The target is a cohesin domain-containing protein from a Bacillota bacterium.

Target sequence: MSAVPTAAPAIGATATIKNLQCATLTDQVVFSMTFELAISYQSGATVTNTFSVPYANGLAVPGTVAGMACDIAATITGGTVNINVGSTLASWSIAFTITANTFFPPPQAIDVDSNVAQKV

Starting nanobody, numbered sequentially along the chain: QVQLVESGGGLVQAGGSLRLSCAASRRDARIEAMAWFRQAPGKEREFVAKIQWGGDSTTYGDSVKGRFTISRDKGKNTVYLQMDSLKPEDTAVYYCAASTFYVFGNNDEGFPYWGQGTQVTVSS

Here is the predicted structure of the unmutated complex.
């Protein structure tokens, strides 16, 4: 956590998720991603600092086995960014949700067991 | 890139109502936030309202809170601004803005995409 000393008004902050990946283990789905943050503040002129924050964790999913495929999606749902005035330091928290699906991979992509449009 | 098309501006008497809409006119860009800003002649651009796709949260500028409502069409990249109890001070060009990032603040630096604006004039 960054300590942010005194008095620069925060102008704005944005975040996005990059490099979201998953893998299956026994009774578990593990995933990794990177939060990319851009934080803007006024210091004579507008300054934007960027941060890449890696994150990884596991979800208990009983019944999974290594070798299953997974699909994963992540959505930022909230959070805060705090900037102490007169400082190059900021603190943040990010709220997000993870949705993961596991399945055995099909033998070929031409199987029509999905909702995609069929290719003829 | 994302292109934004505003509509719904016009002339209205004080106390009246208008509804603005803004649609992303293409593409495959994933929109994470949309907002309305306004600028009266000779003044700085002012935040009006924002809606985040993640969490479905809304925020409003102090001068419009309680009178304006931002909403979106859940099936489309379209945002609406319902403006009620309009005052002459609400006269401005209203701009739609969008971001493909989650935006924490209410400042224009979080929004890389902008519409051309629609004029709202409130007569006394």
């Amino acid at each position: 956590m960054s300590a942010v000393p005194t008095a620069a008004p925060a102008i704005g902050a944005t975040a996005t998720i990059k490099n979201l990946q998953c893998a299956t283990l026994t009774d578990q789905v593990v995933f990794s991603m990177t939060f990319e943050l851009a934080i803007s503040y006024q210091s004579g002129a507008t300054v934007t600092n960027t941060f890449s924050v890696p994150y990884a964790n596991g979800l208990a999913v009983p019944g999974t086995v290594a070798g299953m495929a997974c699909d994963i999606a992540a959505t930022i749902t909230g959070g805060t960014v705090n900037i102490n005035v007169g400082s190059t330091l900021a603190s943040w928290s990010i709220a997000f949700t993870i949705t993961a699906n596991t399945f055995f991979p099909p033998p070929q992509a031409i199987d029509v067991d999905s909702n995609v449009a069929q290719k003829v | 890139q994302v292109q934004l098309v505003e509509s719904g501006g016009g002339l209205v008497q004080a106390g009246g109502s208008l509804r603005l809409s803004c649609a992303a006119s293409r593409r495959d860009a994933r929109i994470e936030a949309m907002a309305w800003f306004r600028q009266a002649p000779g003044k700085e651009r002012e935040f009006v309202a924002k809606i985040q796709w993640g969490g479905d949260s809304t925020t409003y500028g102090d001068s419009v809170k309680g009178r304006f409502t931002i909403s979106r069409d859940k099936g489309k990249n379209t945002v609406y601004l319902q403006m009620d109890s309009l005052k002459p001070e609400d006269t401005a060009v209203y701009y739609c803005a969008a971001s493909t990032f989650y935006v924490f603040g209410n400042n224009d630096e979080g929004f890389p995409y902008w519409g051309q604006g629609t004029q709202v004039t409130v007569s006394s």

All structures and effects on binding described here were predicted by computer, not measured.

## Step 1

The binder received Gly54Ser in CDR2 and Gly110Leu in CDR3. Gly54 had grazed the target's Thr75, Ile76 and Thr77, and Gly110 its Thr14. Predicted binding improved, and this variant became the current lead.

Leu110 lay against the target's Ile11 and Gly12, while Ser54 stayed peripheral. The binder's Glu109 gained a hydrogen bond to the target's Thr46, and its Asn107 lost one to the target's Ile11 backbone. Leucine's added nonpolar surface was a plausible source of the gain, though the changes came together.

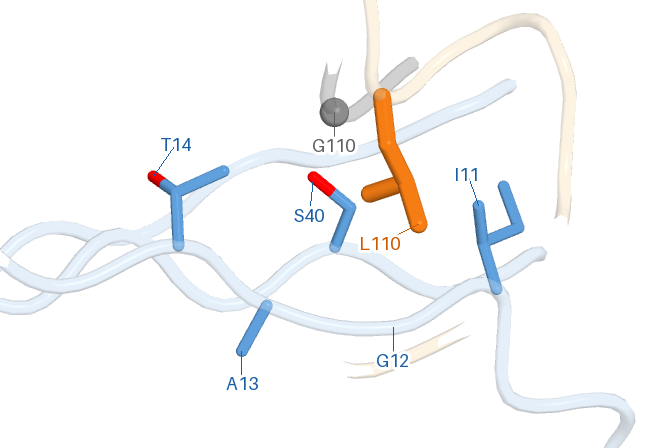
Gly110Leu beside the target's Ile11, Gly12 and Ala13, with the old side chain gray, the new one orange and target residues blue. Throughout, dashed lines are the polar contacts of just the one model drawn; only those that persist from model to model count as bonds in the text.

## Step 2

Ser54Thr was paired with Phe104Tyr in CDR3. Ser54 had brushed the target's Thr75 and Ile76. Phe104 had made a backbone-to-backbone hydrogen bond with the target's Ala13 and nestled among Ala13 to Ala15, Gly78, Gly79 and Val81. The variant was predicted to bind far less tightly than the current lead.

It could not be placed reliably on the target. Tyrosine's hydroxyl may have been unwelcome in that largely nonpolar hollow.

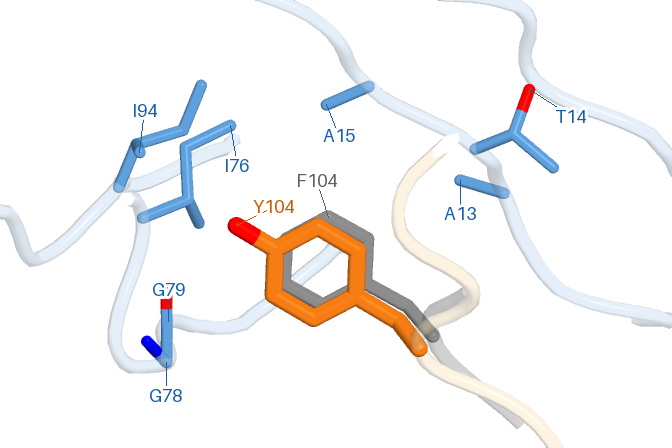
Phe104Tyr, overlaid on the earlier pose, near the target's Ala13, Ala15 and Gly79.

## Step 3

Tyr102His and Phe104Gln replaced two CDR3 aromatics. Tyr102 had hydrogen-bonded backbone to backbone with the target's Ala15, covered Ile76 to Gly78 and bonded to Thr77's backbone. Phe104 had occupied the neighboring hollow. With these changes, the binder was expected to bind much less tightly.

No dependable binding arrangement emerged. Both replacements were smaller and more polar, and probably covered the nonpolar surface poorly.

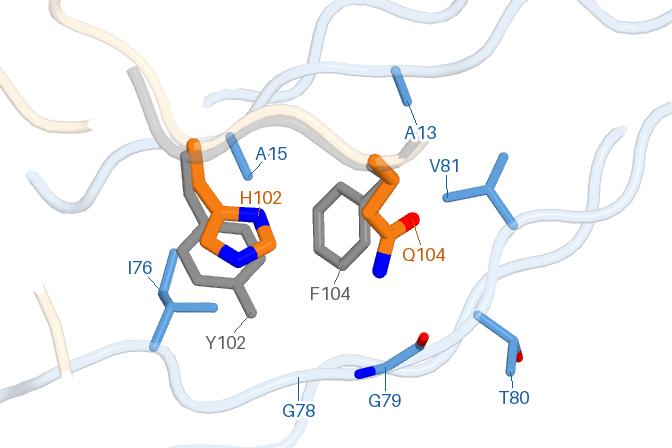
Phe104Gln and Tyr102His, overlaid on the earlier pose, near the target's Ala13, Ala15, Ile76 and Val81.

## Step 4

The changes were Ser54Lys, Tyr102Phe and Glu109Val. On the target, Ser54 had skimmed Thr75 and Ile76, Tyr102 had engaged Ala15 and Ile76 to Gly78, and Glu109 had touched Ile11 and hydrogen-bonded to Thr46. The predicted hold was looser, so the lead stood.

Lys54 rested on the target's Thr75 and Val109 on Thr46. Phe102 kept tyrosine's contacts except the hydrogen bond to Thr77. Losing that bond and the one to Thr46 may explain the drop, as may the binder's Leu110 leaving the target's Ile11.

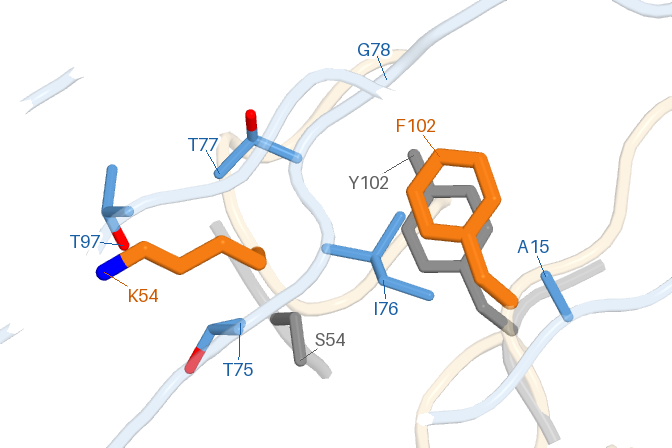
Tyr102Phe and Ser54Lys near the target's Ala15 and Thr75 to Gly78.

## Step 5

Phe104Val, Asn107Ser and Leu110Glu came together in CDR3. Phe104 had filled the hollow by the target's Ala13, while Asn107 and Leu110 had both leaned on its Ile11. Together they sharply reduced predicted binding.

The complex was too uncertain to interpret. Valine may have been too short for the hollow, and glutamate would bring charge to a spot that had suited leucine.

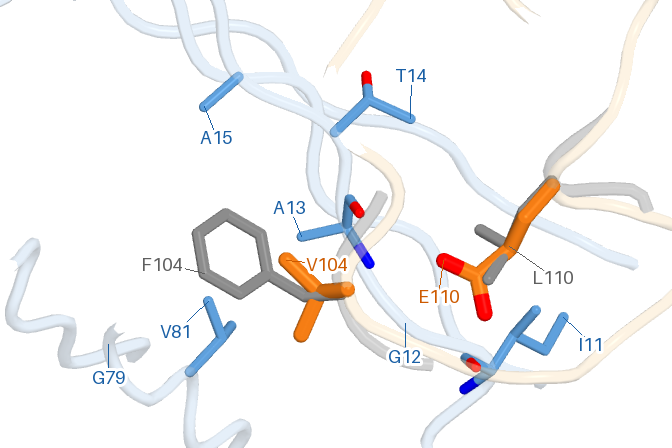
Phe104Val and Leu110Glu, overlaid on the earlier pose, near the target's Ile11 to Ala15 and Val81.

## Step 6

Phe101Glu in CDR3 accompanied Phe104Met. Phe101 had lain across the target's Thr14 and Thr16, and Phe104 had sat between Ala13 and Val81. In the predictions this binder outperformed the current lead, and replaced it.

Glu101 hydrogen-bonded to the target's Thr14. Met104 kept the backbone bond to Ala13 and contacted Ala13, Gly79, Thr80 and Ile94, while the binder's Tyr102 lost its bond to the target's Thr77. Glutamate may have suited threonine's hydroxyl, and flexible, unbranched methionine may have fitted the hollow better than a rigid ring. Their separate contributions remained unknown.

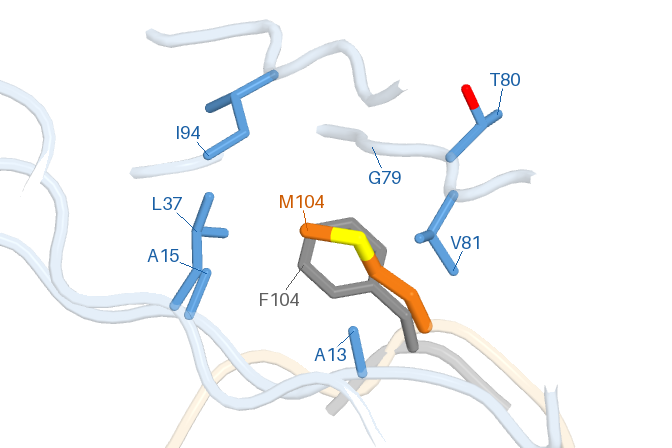
Phe104Met among the target's Ala13, Gly79, Thr80, Val81 and Ile94.

## Step 7

Val103Trp in CDR3 was combined with Met104Leu. Val103 had only grazed the target's Ala13 and Thr14, whereas Met104 had reached Ile94. Predicted binding deteriorated greatly.

The model gave no trustworthy placement. Bulky tryptophan could have crowded the backbone pairing, or branched leucine could have fitted poorly where methionine had extended.

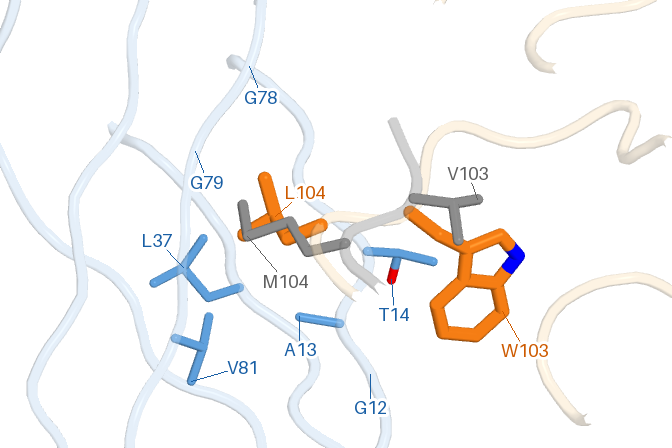
Met104Leu and Val103Trp near the target's Ala13, Thr14, Gly79 and Val81.

## Step 8

The next pair was Tyr102Pro and Leu110Arg. Tyr102 had paired with the target's Ala15 backbone, and Leu110 had covered its Ile11, Gly12 and Ala13. The modelled complex bound far less tightly than that of the current lead.

Its geometry was unresolved. Proline lacks the amide hydrogen that backbone pairing often needs, and arginine would put charge on a nonpolar patch, so either could have been responsible.

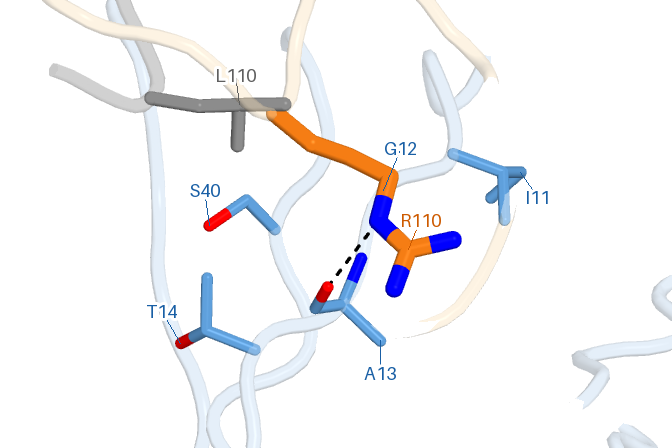
Leu110Arg beside the target's Ile11 to Thr14 and Ser40.

## Step 9

Met104Val and Leu110Tyr altered the residues that had occupied the target's hollow near Ile94 and its Ile11 patch, respectively. The binder was expected to bind much more weakly.

No convincing complex was found. As in step 5, valine may have lacked reach, although tyrosine could also have been too large for leucine's place.

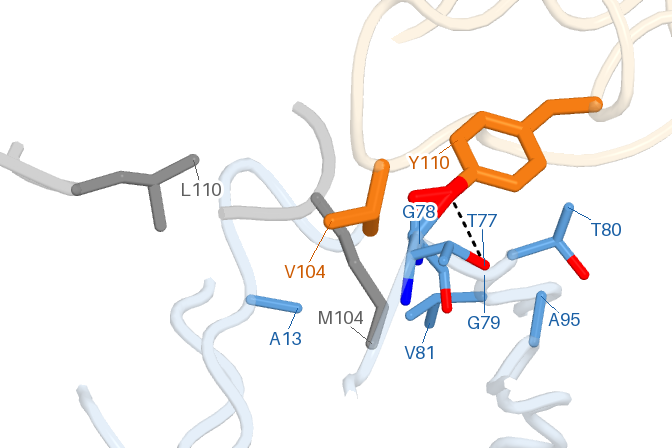
Met104Val and Leu110Tyr, shown with the target's Ala13, Gly79, Thr80 and Val81.

## Step 10

Tyr102Met was made alongside Asn107Met. Tyr102 had spanned the target's Ile76 to Gly78, and Asn107 had touched its Ile11. The computed effect was a far looser hold.

The binder's position was uncertain. Methionine at 102 may have been a poor substitute for a flat ring lying over a stretch that included glycine.

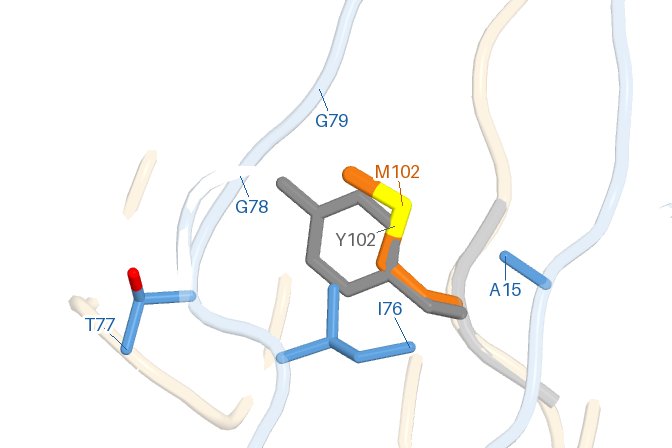
Tyr102Met near the target's Ala15 and Ile76 to Gly79.

## Step 11

Tyr102Leu and Asn107Phe changed the same residues, which had contacted the target's Ile76 to Gly78 and Ile11, respectively. This pair greatly reduced predicted binding.

Again there was no reliable structure. Hydrophobicity alone seemed insufficient at 102, though phenylalanine at 107 might also have disturbed the loop.

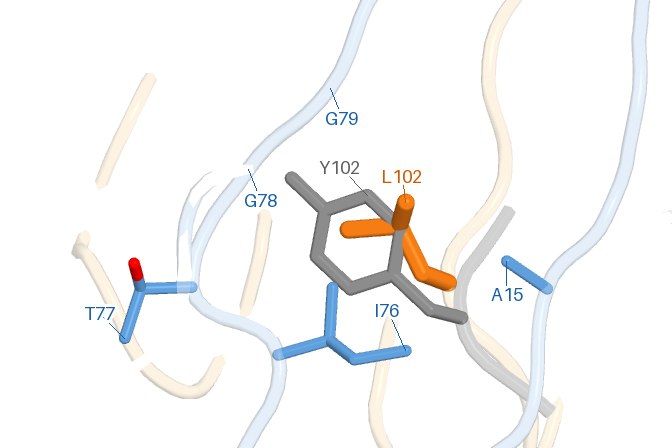
Tyr102Leu near the target's Ala15 and Ile76 to Gly79.

## Step 12

Tyr102Met returned with Asn107Gly, removing the ring over the target's Ile76 to Gly78 and the side chain against its Ile11. This binder fell far short of the current lead in the predictions.

It found no settled placement. Losing Tyr102 was common to steps 10 to 12, but so was losing Asn107, leaving the cause ambiguous.

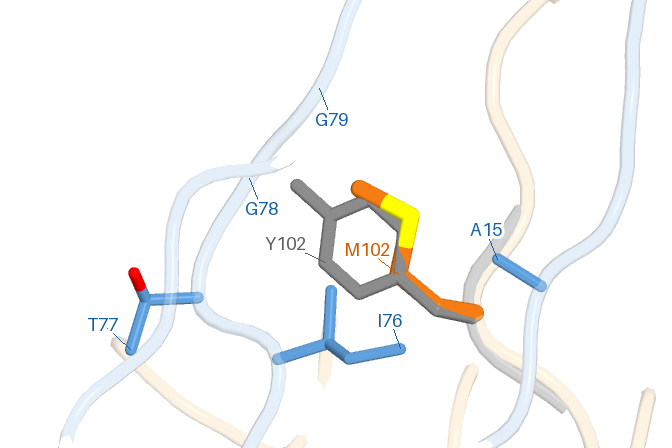
Tyr102Met beside the target's Ile76, Thr77 and Gly78.

## Step 13

Met104Leu was paired with Leu110Gly. Met104 had contacted the target's Ala13, Gly79, Thr80 and Ile94, and Leu110 its Ile11 to Ala13. Computed binding deteriorated sharply.

The prediction offered no usable contacts. Glycine presumably left the Ile11 patch uncovered, and leucine's shape at 104 remained suspect.

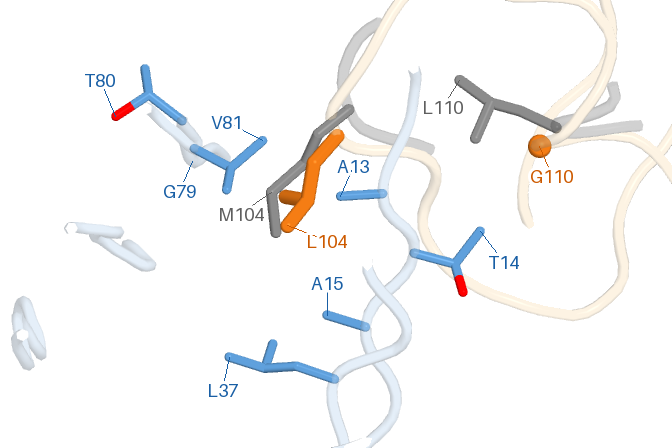
Met104Leu and Leu110Gly, shown with the target's Ala13, Ala15, Gly79 and Val81.

## Step 14

Glu101Phe, Met104Phe and Leu110Gly restored starting residues where the lead had touched the target's Thr14, the hollow and the Ile11 patch. The variant was predicted to bind far less tightly than the current lead.

It could not be positioned with confidence. It differed from the step 1 design only in lacking Leu110, which suggested that this leucine mattered, at least in that background.

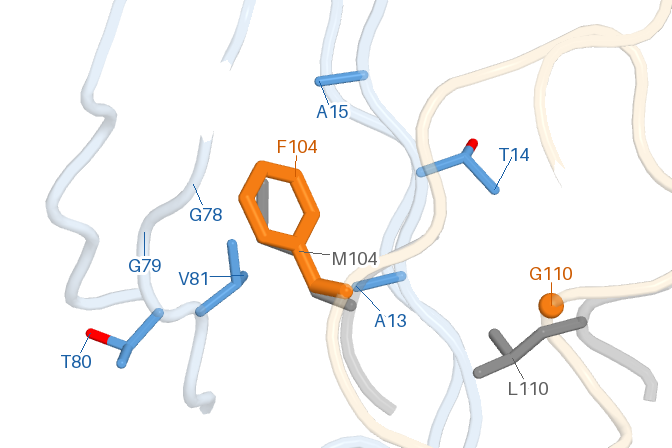
Met104Phe and Leu110Gly, shown with the target's Ala13 to Ala15 and Gly78 to Val81.

## Step 15

Tyr102Trp and Leu110Val were tried together. Tyr102 had engaged the target's Ala15 and Ile76 to Gly78, and Leu110 its Ile11 to Ala13. The binder was expected to bind much less tightly.

Trp102 retained tyrosine's contacts, but Val110 reached only the target's Gly12. The binder's Ser54 also lost a hydrogen bond that it had made to the target's Ile76 backbone in the lead. Valine's shorter reach was a likely factor, though the larger ring may have contributed.

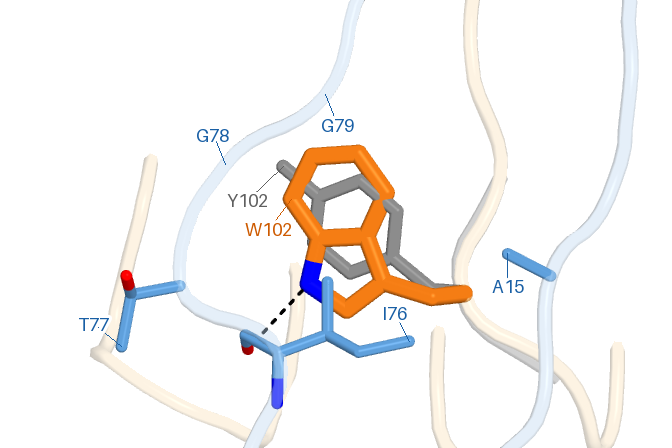
Tyr102Trp near the target's Ala15 and Ile76 to Gly79.

## Step 16

Glu101Phe came with Val103Gly. Glu101 had hydrogen-bonded to the target's Thr14, and Val103 had lightly touched Ala13 and Thr14. The predicted hold became far looser.

No credible arrangement resulted. Phenylalanine at 101 had been tolerated earlier, so glycine may have made the segment between the backbone bonds too flexible, perhaps compounding the loss of glutamate's bond.

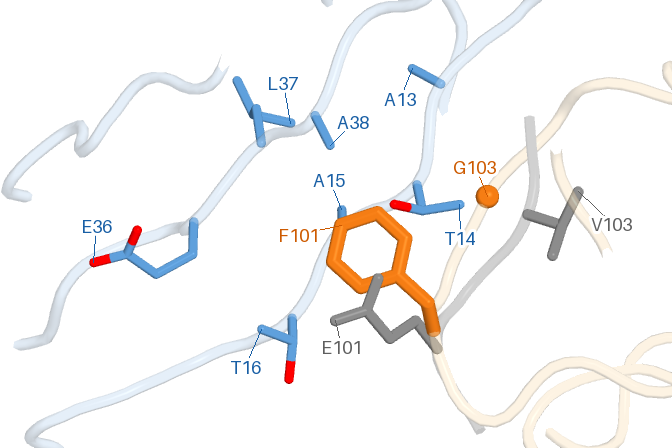
Glu101Phe and Val103Gly, overlaid on the earlier pose, near the target's Ala13 to Thr16.

## Step 17

The changes were Ala29Ser in CDR1, Ser54Gly in CDR2 and Pro112Asp in CDR3. Ala29 and Pro112 had made no consistent target contact, while Ser54 had bonded to the target's Ile76 backbone. Together they boosted predicted binding, and this variant became the lead.

Gly54 only skimmed the target's Thr75 to Thr77, and neither Ser29 nor Asp112 made steady contact. The contacts did not explain the gain, though an effect on loop shape was possible.

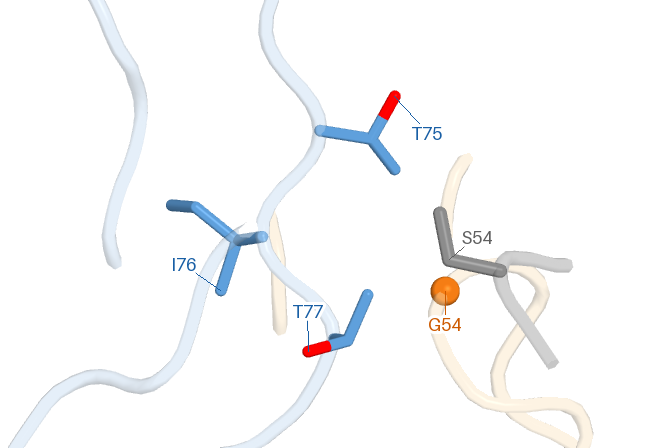
Ser54Gly beside the target's Thr75, Ile76 and Thr77.

## What the target wants

The step 17 design was the best overall, carrying Ala29Ser, Phe101Glu, Phe104Met, Gly110Leu and Pro112Asp. It was predicted to bind far better than the starting nanobody, with moderate confidence in its interface.

Final sequence: QVQLVESGGGLVQAGGSLRLSCAASRRDSRIEAMAWFRQAPGKEREFVAKIQWGGDSTTYGDSVKGRFTISRDKGKNTVYLQMDSLKPEDTAVYYCAASTEYVMGNNDELFDYWGQGTQVTVSS

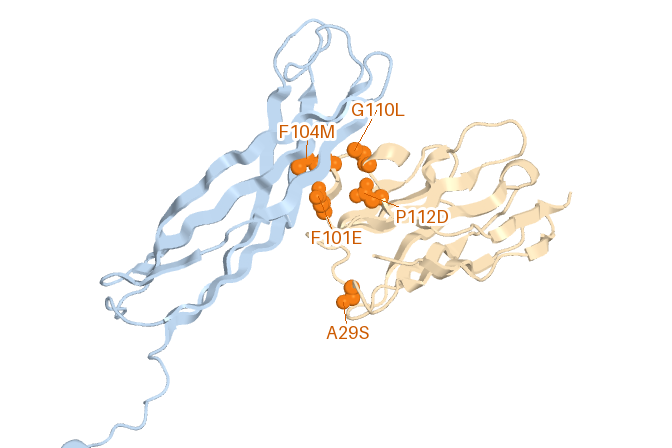
The final complex, with the target pale blue, the binder pale orange and side chains differing from the start as orange spheres.

The predictions favored a CDR3 that paired with the edge of a target strand, through backbone hydrogen bonds from the binder's positions 102 and 104 to the target's Ala15 and Ala13. Tyrosine was preferred at 102, covering the target's Ile76 to Gly78. Position 104 suited a long nonpolar side chain, with methionine reaching the target's Val81 and Ile94 and phenylalanine also workable. Leucine at 110 covered the target's Ile11 to Ala13. Around these, the binder's Glu101 and Glu109 hydrogen-bonded to the target's Thr14 and Thr46, and its Asn107 rested on the target's Ile11. Position 54 needed no hydrogen bond.

The predictions disfavored designs with nonaromatic residues at 102, polar or branched residues at 104, glycine or tryptophan in place of Val103, or smaller, charged or aromatic replacements for Leu110. Since every step combined changes, these preferences remained inferences.